# Tuning a minibinder against a MoaD/ThiS family protein

Target, a MoaD/ThiS family protein from Chitinophagaceae: MKTSVLFFGQLIEIIGAKQLELEGHTDIQSLITMLHQQYPLLKQSKYVIAINQEVISHNRKLEENSVVAFMPPFSGG

Starting minibinder, 73 residues: SAEAILEILLAVFMYLMHQIVKLKRSRGESVAPDAEERRIIAKFKRAMREGDVKAAREAAEQLEDLLYRKMAQ

Here is the predicted structure of the unmutated complex.
């Protein structure tokens, strides 16, 4: 299962790329767990996630060729 | 697919627009877009109509940069 992950703002510097192509994730939580393991600074960062034209606050299933975006929250946090 | 990326870029763009409106309201400012916002919105709309992922992403990044600049004011 392929997933495209886009990064915005300061998250680009943490990841070292504007976009990653990932495989083997069936939900957002699995994807987050892997990203935190590979990019520990992301674990220390605040961010919001968008999928299916909405910003999400709960885990979601991923489908083949899903696209996900990680963004800074901008809300002063 | 290009279509899936464009859908998520729309969500990102709308999220950023919402944040700019929230910031303006918190400062008691008019929520009407200024000239720079209008130019970025026009670029994004054109990119969406043309299916141009690169241009749509660029417009979203330009809007994000604008938000950061407004936050620093």
């Amino acid at each position: 299962m392929k997933t495209s992950v886009l990064f915005f703002g300061q998250l680009i510097e943490i990841i070292g790329a504007k976009q990653l192509e990932l495989e083997g994730h069936t939900d957002i939580q699995s994807l987050i767990t892997m990203l935190h393991q590979q990019y520990p600074l992301l674990k220390q960062s605040k961010y919001v996630i968008a999928i299916n034209q909405e910003v999400i606050s709960h885990n979601r299933k991923l489908e083949e060729n899903s696209v996900v975006a990680f963004m800074p929250p901008f809300s002063g946090g | 697919s290009a279509e899936a990326i464009l859908e998520i870029l729309l969500a990102v763009f709308m999220y950023l627009m919402h944040q700019i409106v929230k910031l303006k309201r918190s400062r008691g400012e008019s929520v009407a877009p200024d000239a720079e916002e209008r130019r970025i919105i026009a670029k994004f709309k054109r990119a969406m109509r043309e299916g141009d992922v690169k241009a749509a992403r660029e417009a979203a990044e330009q809007l994000e940069d604008l938000l950061y600049r407004k936050m620093a004011q």

The site on the target is largely built from strands, with nonpolar side chains from Leu6, Phe8, Val48, Ala50, Val67, Ala69 and Met71. Nearby loops contribute Gly9, Lys18, Asn52, Gln53 and Phe74. The binder meets this surface with helices 1 and 3.

Nothing here is measured in a lab: structures and outcomes alike are computed. Each step is compared with the baseline, meaning the best design up to that point.

## 1. Glu7 to Arg

If binder Glu7 becomes Arg, the design is predicted to bind about equally well. Either side chain reaches from helix 1 to lie against target Gln53, a neutral partner, which may be why reversing the charge matters so little. Glu7 stays.

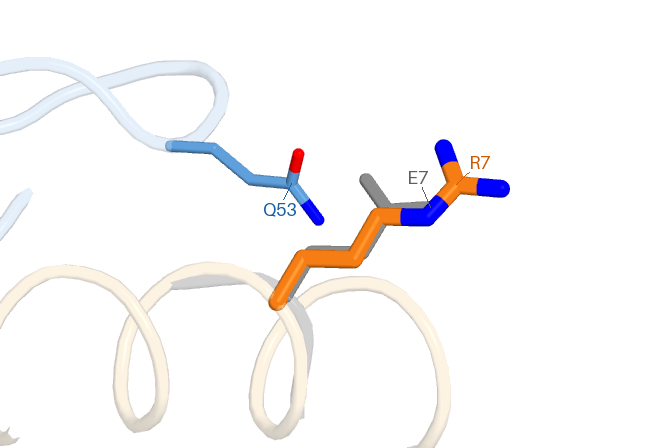
Glu7 to Arg beside target Gln53, with the old side chain gray, the new one orange and the target residue blue. Each close-up shows one of several predicted models, with close polar atoms joined by dashes; the discussion ignores those that don't recur across predictions.

## 2. Ile8 to Trp and Glu61 to Tyr

With binder Ile8 changed to Trp and Glu61 to Tyr, modelled binding drops. In the baseline, Ile8 on helix 1 nestles against target Ala50, Ile51 and Val67, while Glu61 on helix 3 forms a salt bridge with target Lys18. The variant cannot be placed reliably on the target. Crowding and the loss of a charge are both plausible causes, and neither mutation is kept.

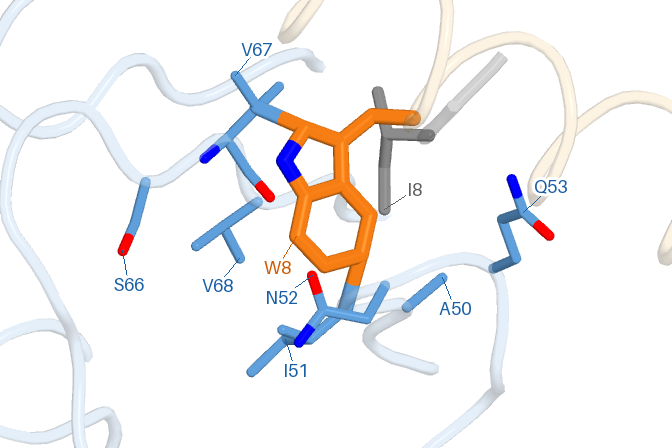
Ile8 to Trp, with target residues including Ala50, Ile51 and Val67.

## 3. Glu7 to Asp

The prediction for binder Glu7 to Asp is a neutral change. Aspartate holds the same charge on a shorter side chain and still reaches target Gln53, so the extra length seems dispensable. The baseline stands.

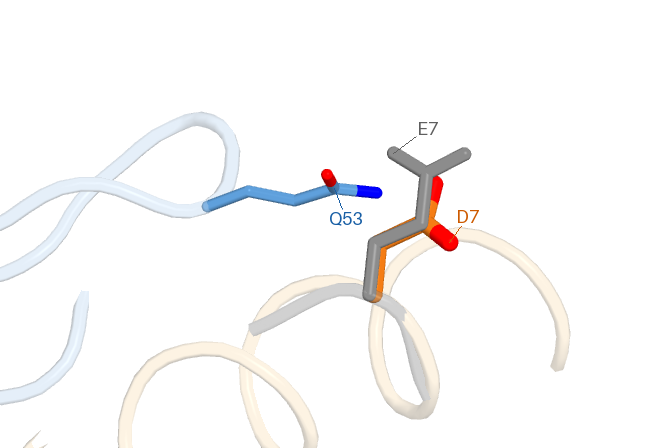
Glu7 to Asp next to target Gln53.

## 4. Ala60 to Val

Changing binder Ala60 to Val does essentially nothing to predicted binding. The alanine on helix 3 only grazes target Phe8, whereas valine rests against it, and binder Leu9 now meets the same ring. Added contact does not always pay, and Ala60 is retained.

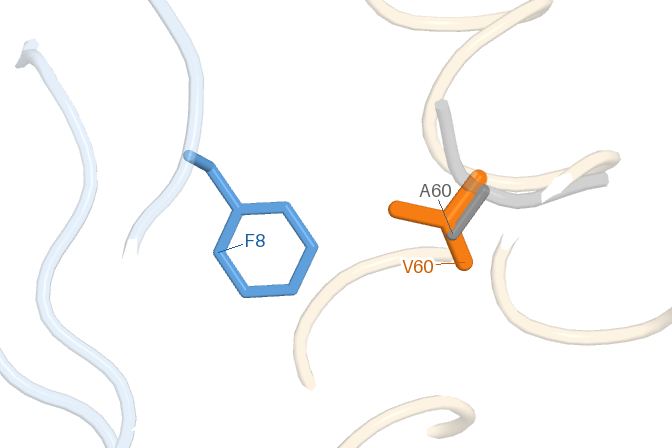
Ala60 to Val beside target Phe8.

## 5. Val12 to Leu and Tyr68 to Met

If binder Val12 becomes Leu and Tyr68 becomes Met, the design is expected to bind worse. Val12 on helix 1 normally touches target Phe8 and Met71, and Tyr68 on helix 3 leans on target Phe74. The variant has no trustworthy bound arrangement to inspect. Leucine may be too bulky, or the tyrosine ring may be missed. Both mutations are dropped.

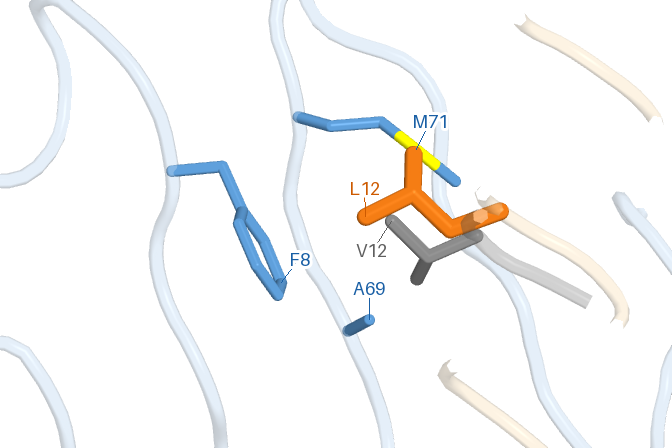
Val12 to Leu among target Phe8, Ala69 and Met71.

## 6. Lys70 to Arg

With binder Lys70 swapped for Arg, computed binding holds steady. Neither residue keeps a lasting contact with the target from this part of helix 3. Elsewhere, binder Leu9 meets target Phe8, and binder Arg57 sits near the similarly charged target Lys18, with no evident net effect. Lys70 stays.

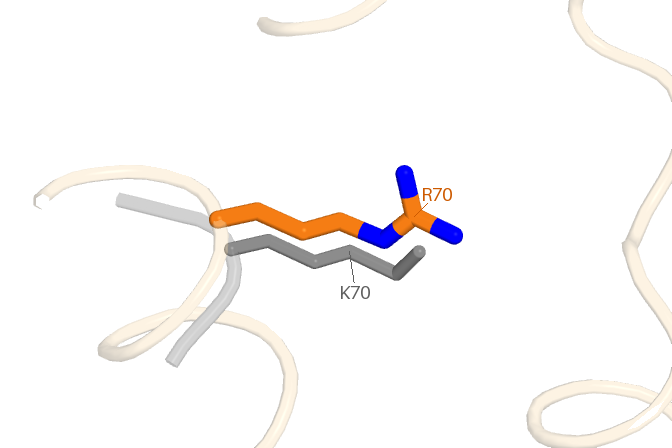
Lys70 to Arg, with no target residue near enough to draw.

## 7. Leu16 to Phe

The prediction for binder Leu16 to Phe is a large improvement. From helix 1, leucine reaches only target Phe74, while phenylalanine spans target Phe8, Met71 and Phe74. The broader ring probably fills out this cluster, whose aromatic and sulfur-containing side chains make good partners for it. Binder Glu61 also gains contact with target Phe8, and binder Glu64 parts from target Phe74. Phe16 joins the baseline.

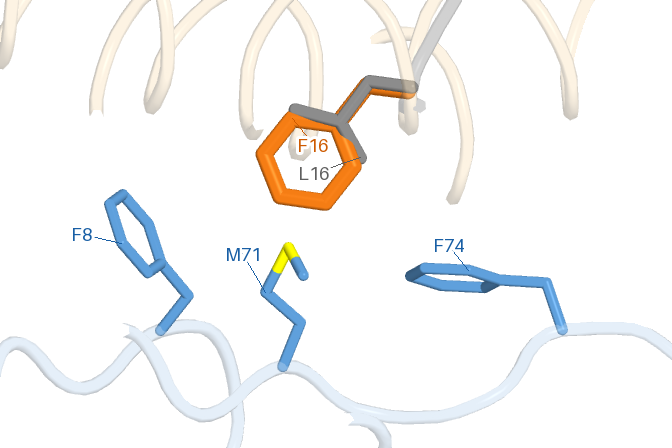
Leu16 to Phe among target Phe8, Met71 and Phe74.

## 8. Val12 to Ser

Changing binder Val12 to Ser sharply reduces predicted binding. Serine still touches target Phe8 but loses the valine's contact with target Met71. A small polar group likely leaves a gap here and is costly to strip of water among such greasy neighbours. Val12 is kept.

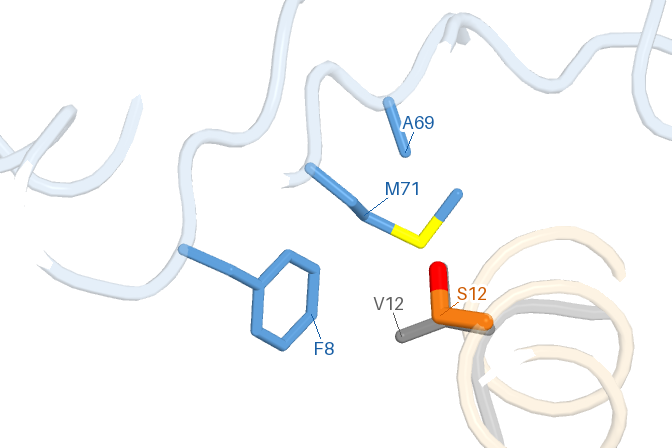
Val12 to Ser with target Phe8, Ala69 and Met71.

## 9. Ile5 to Thr

If binder Ile5 becomes Thr, the design is predicted to bind about as well as the baseline. Isoleucine, near the start of helix 1, sits against target Val67, while threonine just brushes target Leu6 and Val67. That packing appears to contribute little, and the baseline is unchanged.

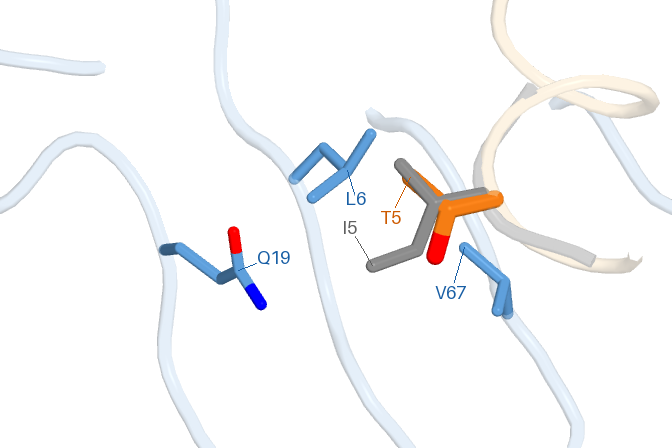
Ile5 to Thr near target Leu6, Gln19 and Val67.

## 10. Glu7 to Asp

With binder Glu7 changed to Asp, now alongside Phe16, modelled binding stays level. Glutamate hardly reaches target Gln53 in this baseline, whereas aspartate lies against it and forms a hydrogen bond. That bond may simply replace one to water. The mutation is not carried forward.

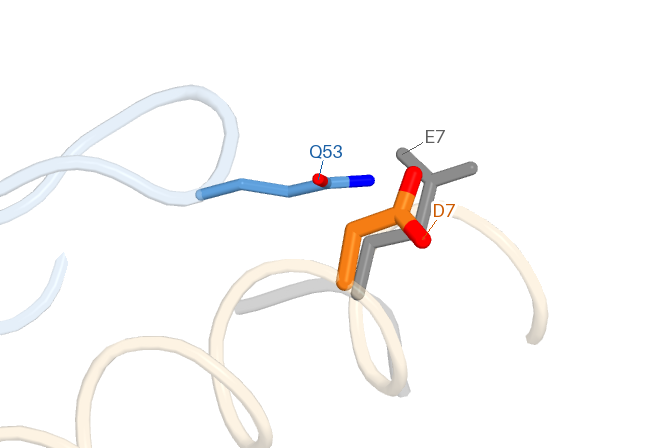
Glu7 to Asp alongside target Gln53.

## 11. Glu7 to Asn and Phe16 to His

The prediction for binder Glu7 to Asn with Phe16 to His is a large setback. Asn7 gains a hydrogen bond to target Gln53, but His16 loses target Phe8 and Met71, keeping only Phe74. The smaller, more polar ring is the likelier cause, given how tolerant position 7 has been, though neither mutation is tested alone. Both are discarded.

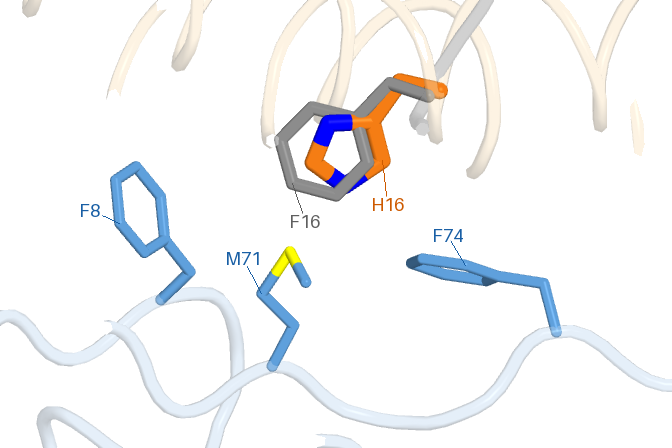
Phe16 to His among target Phe8, Met71 and Phe74.

## 12. Tyr15 to Val

Changing binder Tyr15 to Val reduces predicted binding. Tyrosine extends from helix 1 across target Val48, Met71 and Phe74, of which valine reaches only Met71. Binder Glu61 also comes away from target Phe8. A short branched side chain apparently cannot cover this wide patch, so Tyr15 stays.

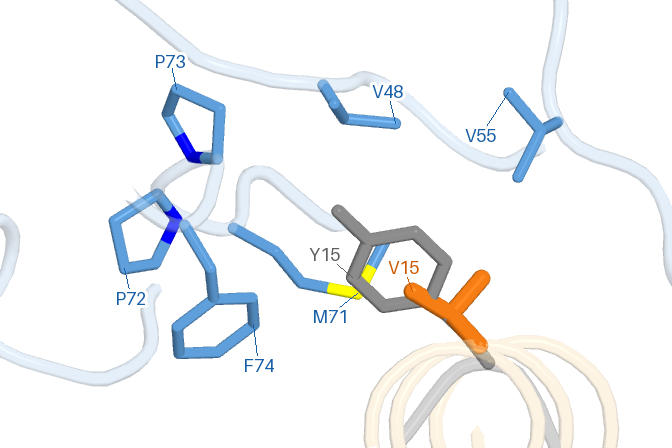
Tyr15 to Val, with target residues including Val48, Met71 and Phe74.

## 13. Ile8 to Thr

If binder Ile8 becomes Thr, the design is expected to bind better. Isoleucine offers only packing, against target Ala50, Ile51 and Val67. Threonine sits against target Val67 and Ala69 and hydrogen bonds to the Val67 backbone. It probably suits the spot because it keeps a branched shape while giving that backbone a polar partner. Thr8 enters the baseline.

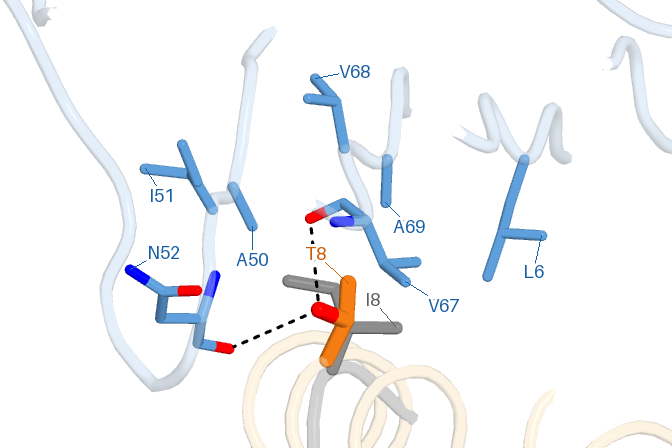
Ile8 to Thr, with target residues including Ala50, Ile51, Val67 and Ala69.

## 14. Arg57 to Phe

With binder Arg57 replaced by Phe, computed binding falls. From helix 3, arginine hydrogen bonds to the backbones of target Phe7 and Lys18 and lies along target Phe8 and Lys18. Phenylalanine contacts target Leu6 and Phe8, but its ring cannot supply those bonds, and the packing seems a poor substitute. Arg57 remains.

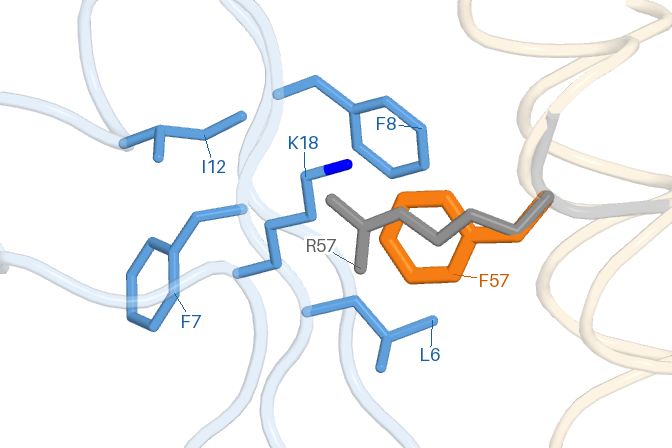
Arg57 to Phe near target Leu6, Phe7, Phe8, Ile12 and Lys18.

## 15. Arg57 to Ala and Glu61 to Gln

The prediction for binder Arg57 to Ala with Glu61 to Gln is a setback. Ala57 retains none of the arginine's contacts. Gln61 gives up the salt bridge to target Lys18 and only skims target Phe8 and Ile12. Either loss could be responsible, and the baseline keeps both charged residues.

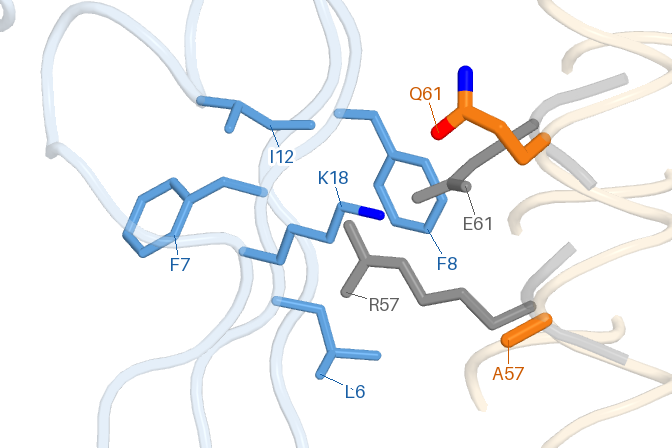
Arg57 to Ala and Glu61 to Gln, with target residues including Phe7, Phe8, Ile12 and Lys18.

## 16. Glu7 to Arg and Glu64 to Met

Changing binder Glu7 to Arg and Glu64 to Met improves predicted binding. Arg7 stays against target Gln53 and adds a hydrogen bond to target Asn52. On helix 3, Met64 keeps contact with target Phe8 and exchanges a hydrogen bond to the target Gly9 backbone for packing against that residue.

Methionine may sit more comfortably than a charge beside an aromatic ring. Arg7 alone is neutral in step 1, but on a different baseline, so the credit cannot be divided. Both mutations are carried forward.

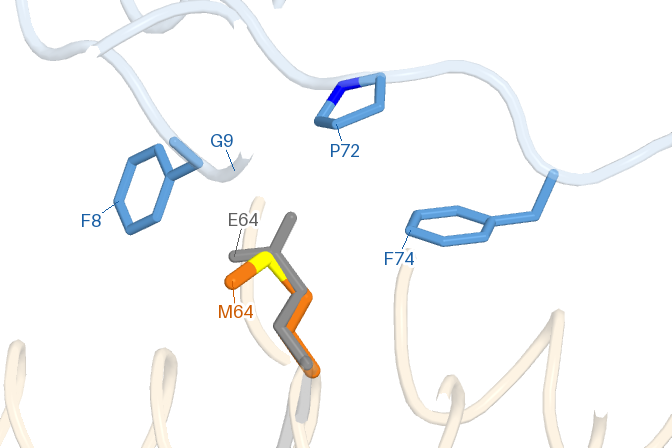
Glu64 to Met near target Phe8, Gly9, Pro72 and Phe74.

## 17. Ile5 to Thr

If binder Ile5 becomes Thr on this baseline, the design is predicted to bind better. Both side chains rest on target Val67, so the contacts do not explain the gain. The same mutation is neutral in step 9, suggesting that its effect depends on the mutations adopted since, perhaps Thr8 one helical turn away. Thr5 is kept.

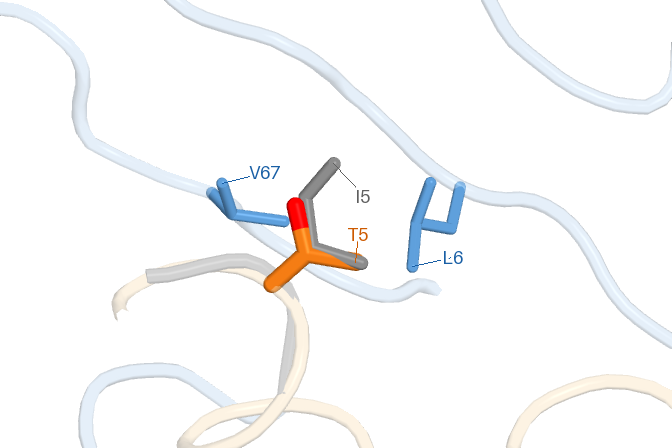
Ile5 to Thr beside target Leu6 and Val67.

## What this target wants from a binder

The best design of the series carries Ile5 to Thr, Glu7 to Arg, Ile8 to Thr, Leu16 to Phe and Glu64 to Met. Its interface is confidently modelled, and it is predicted to bind far better than the start.

Final sequence: SAEATLRTLLAVFMYFMHQIVKLKRSRGESVAPDAEERRIIAKFKRAMREGDVKAAREAAEQLMDLLYRKMAQ

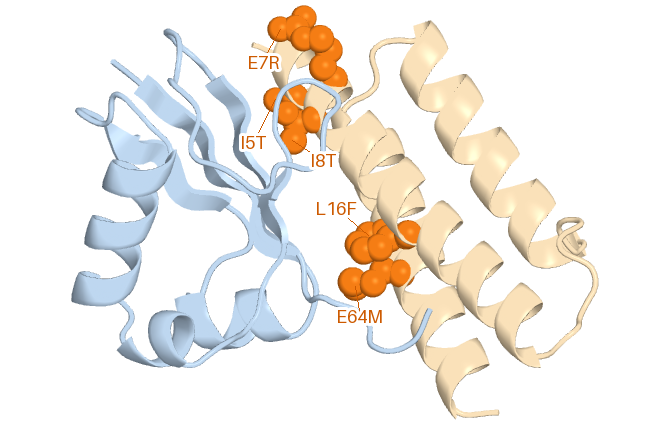
The whole final complex, with the target pale blue, the binder pale orange and the side chains that differ from the start as orange spheres.

Above all, the predictions favor close nonpolar coverage of target Phe8, Met71 and Phe74. On the binder, that means phenylalanine at 16, a compact valine at 12 and a broad ring such as tyrosine at 15. Smaller or more polar replacements are best avoided, with serine at 12 the clearest warning.

Around that core, they favor binder side chains that hydrogen bond to the target backbone, namely Thr8 and Arg57. Binder Glu61, paired with target Lys18, and binder Tyr68, against target Phe74, look worth keeping, while extra bulk at 8 or 12 looks risky, though all of that rests on paired mutations.

The predictions also favor binder Arg7 together with Met64, and Thr5 once the other mutations are in place. Changes at binder positions 7, 60 or 70 alone make little predicted difference, even when they add a contact.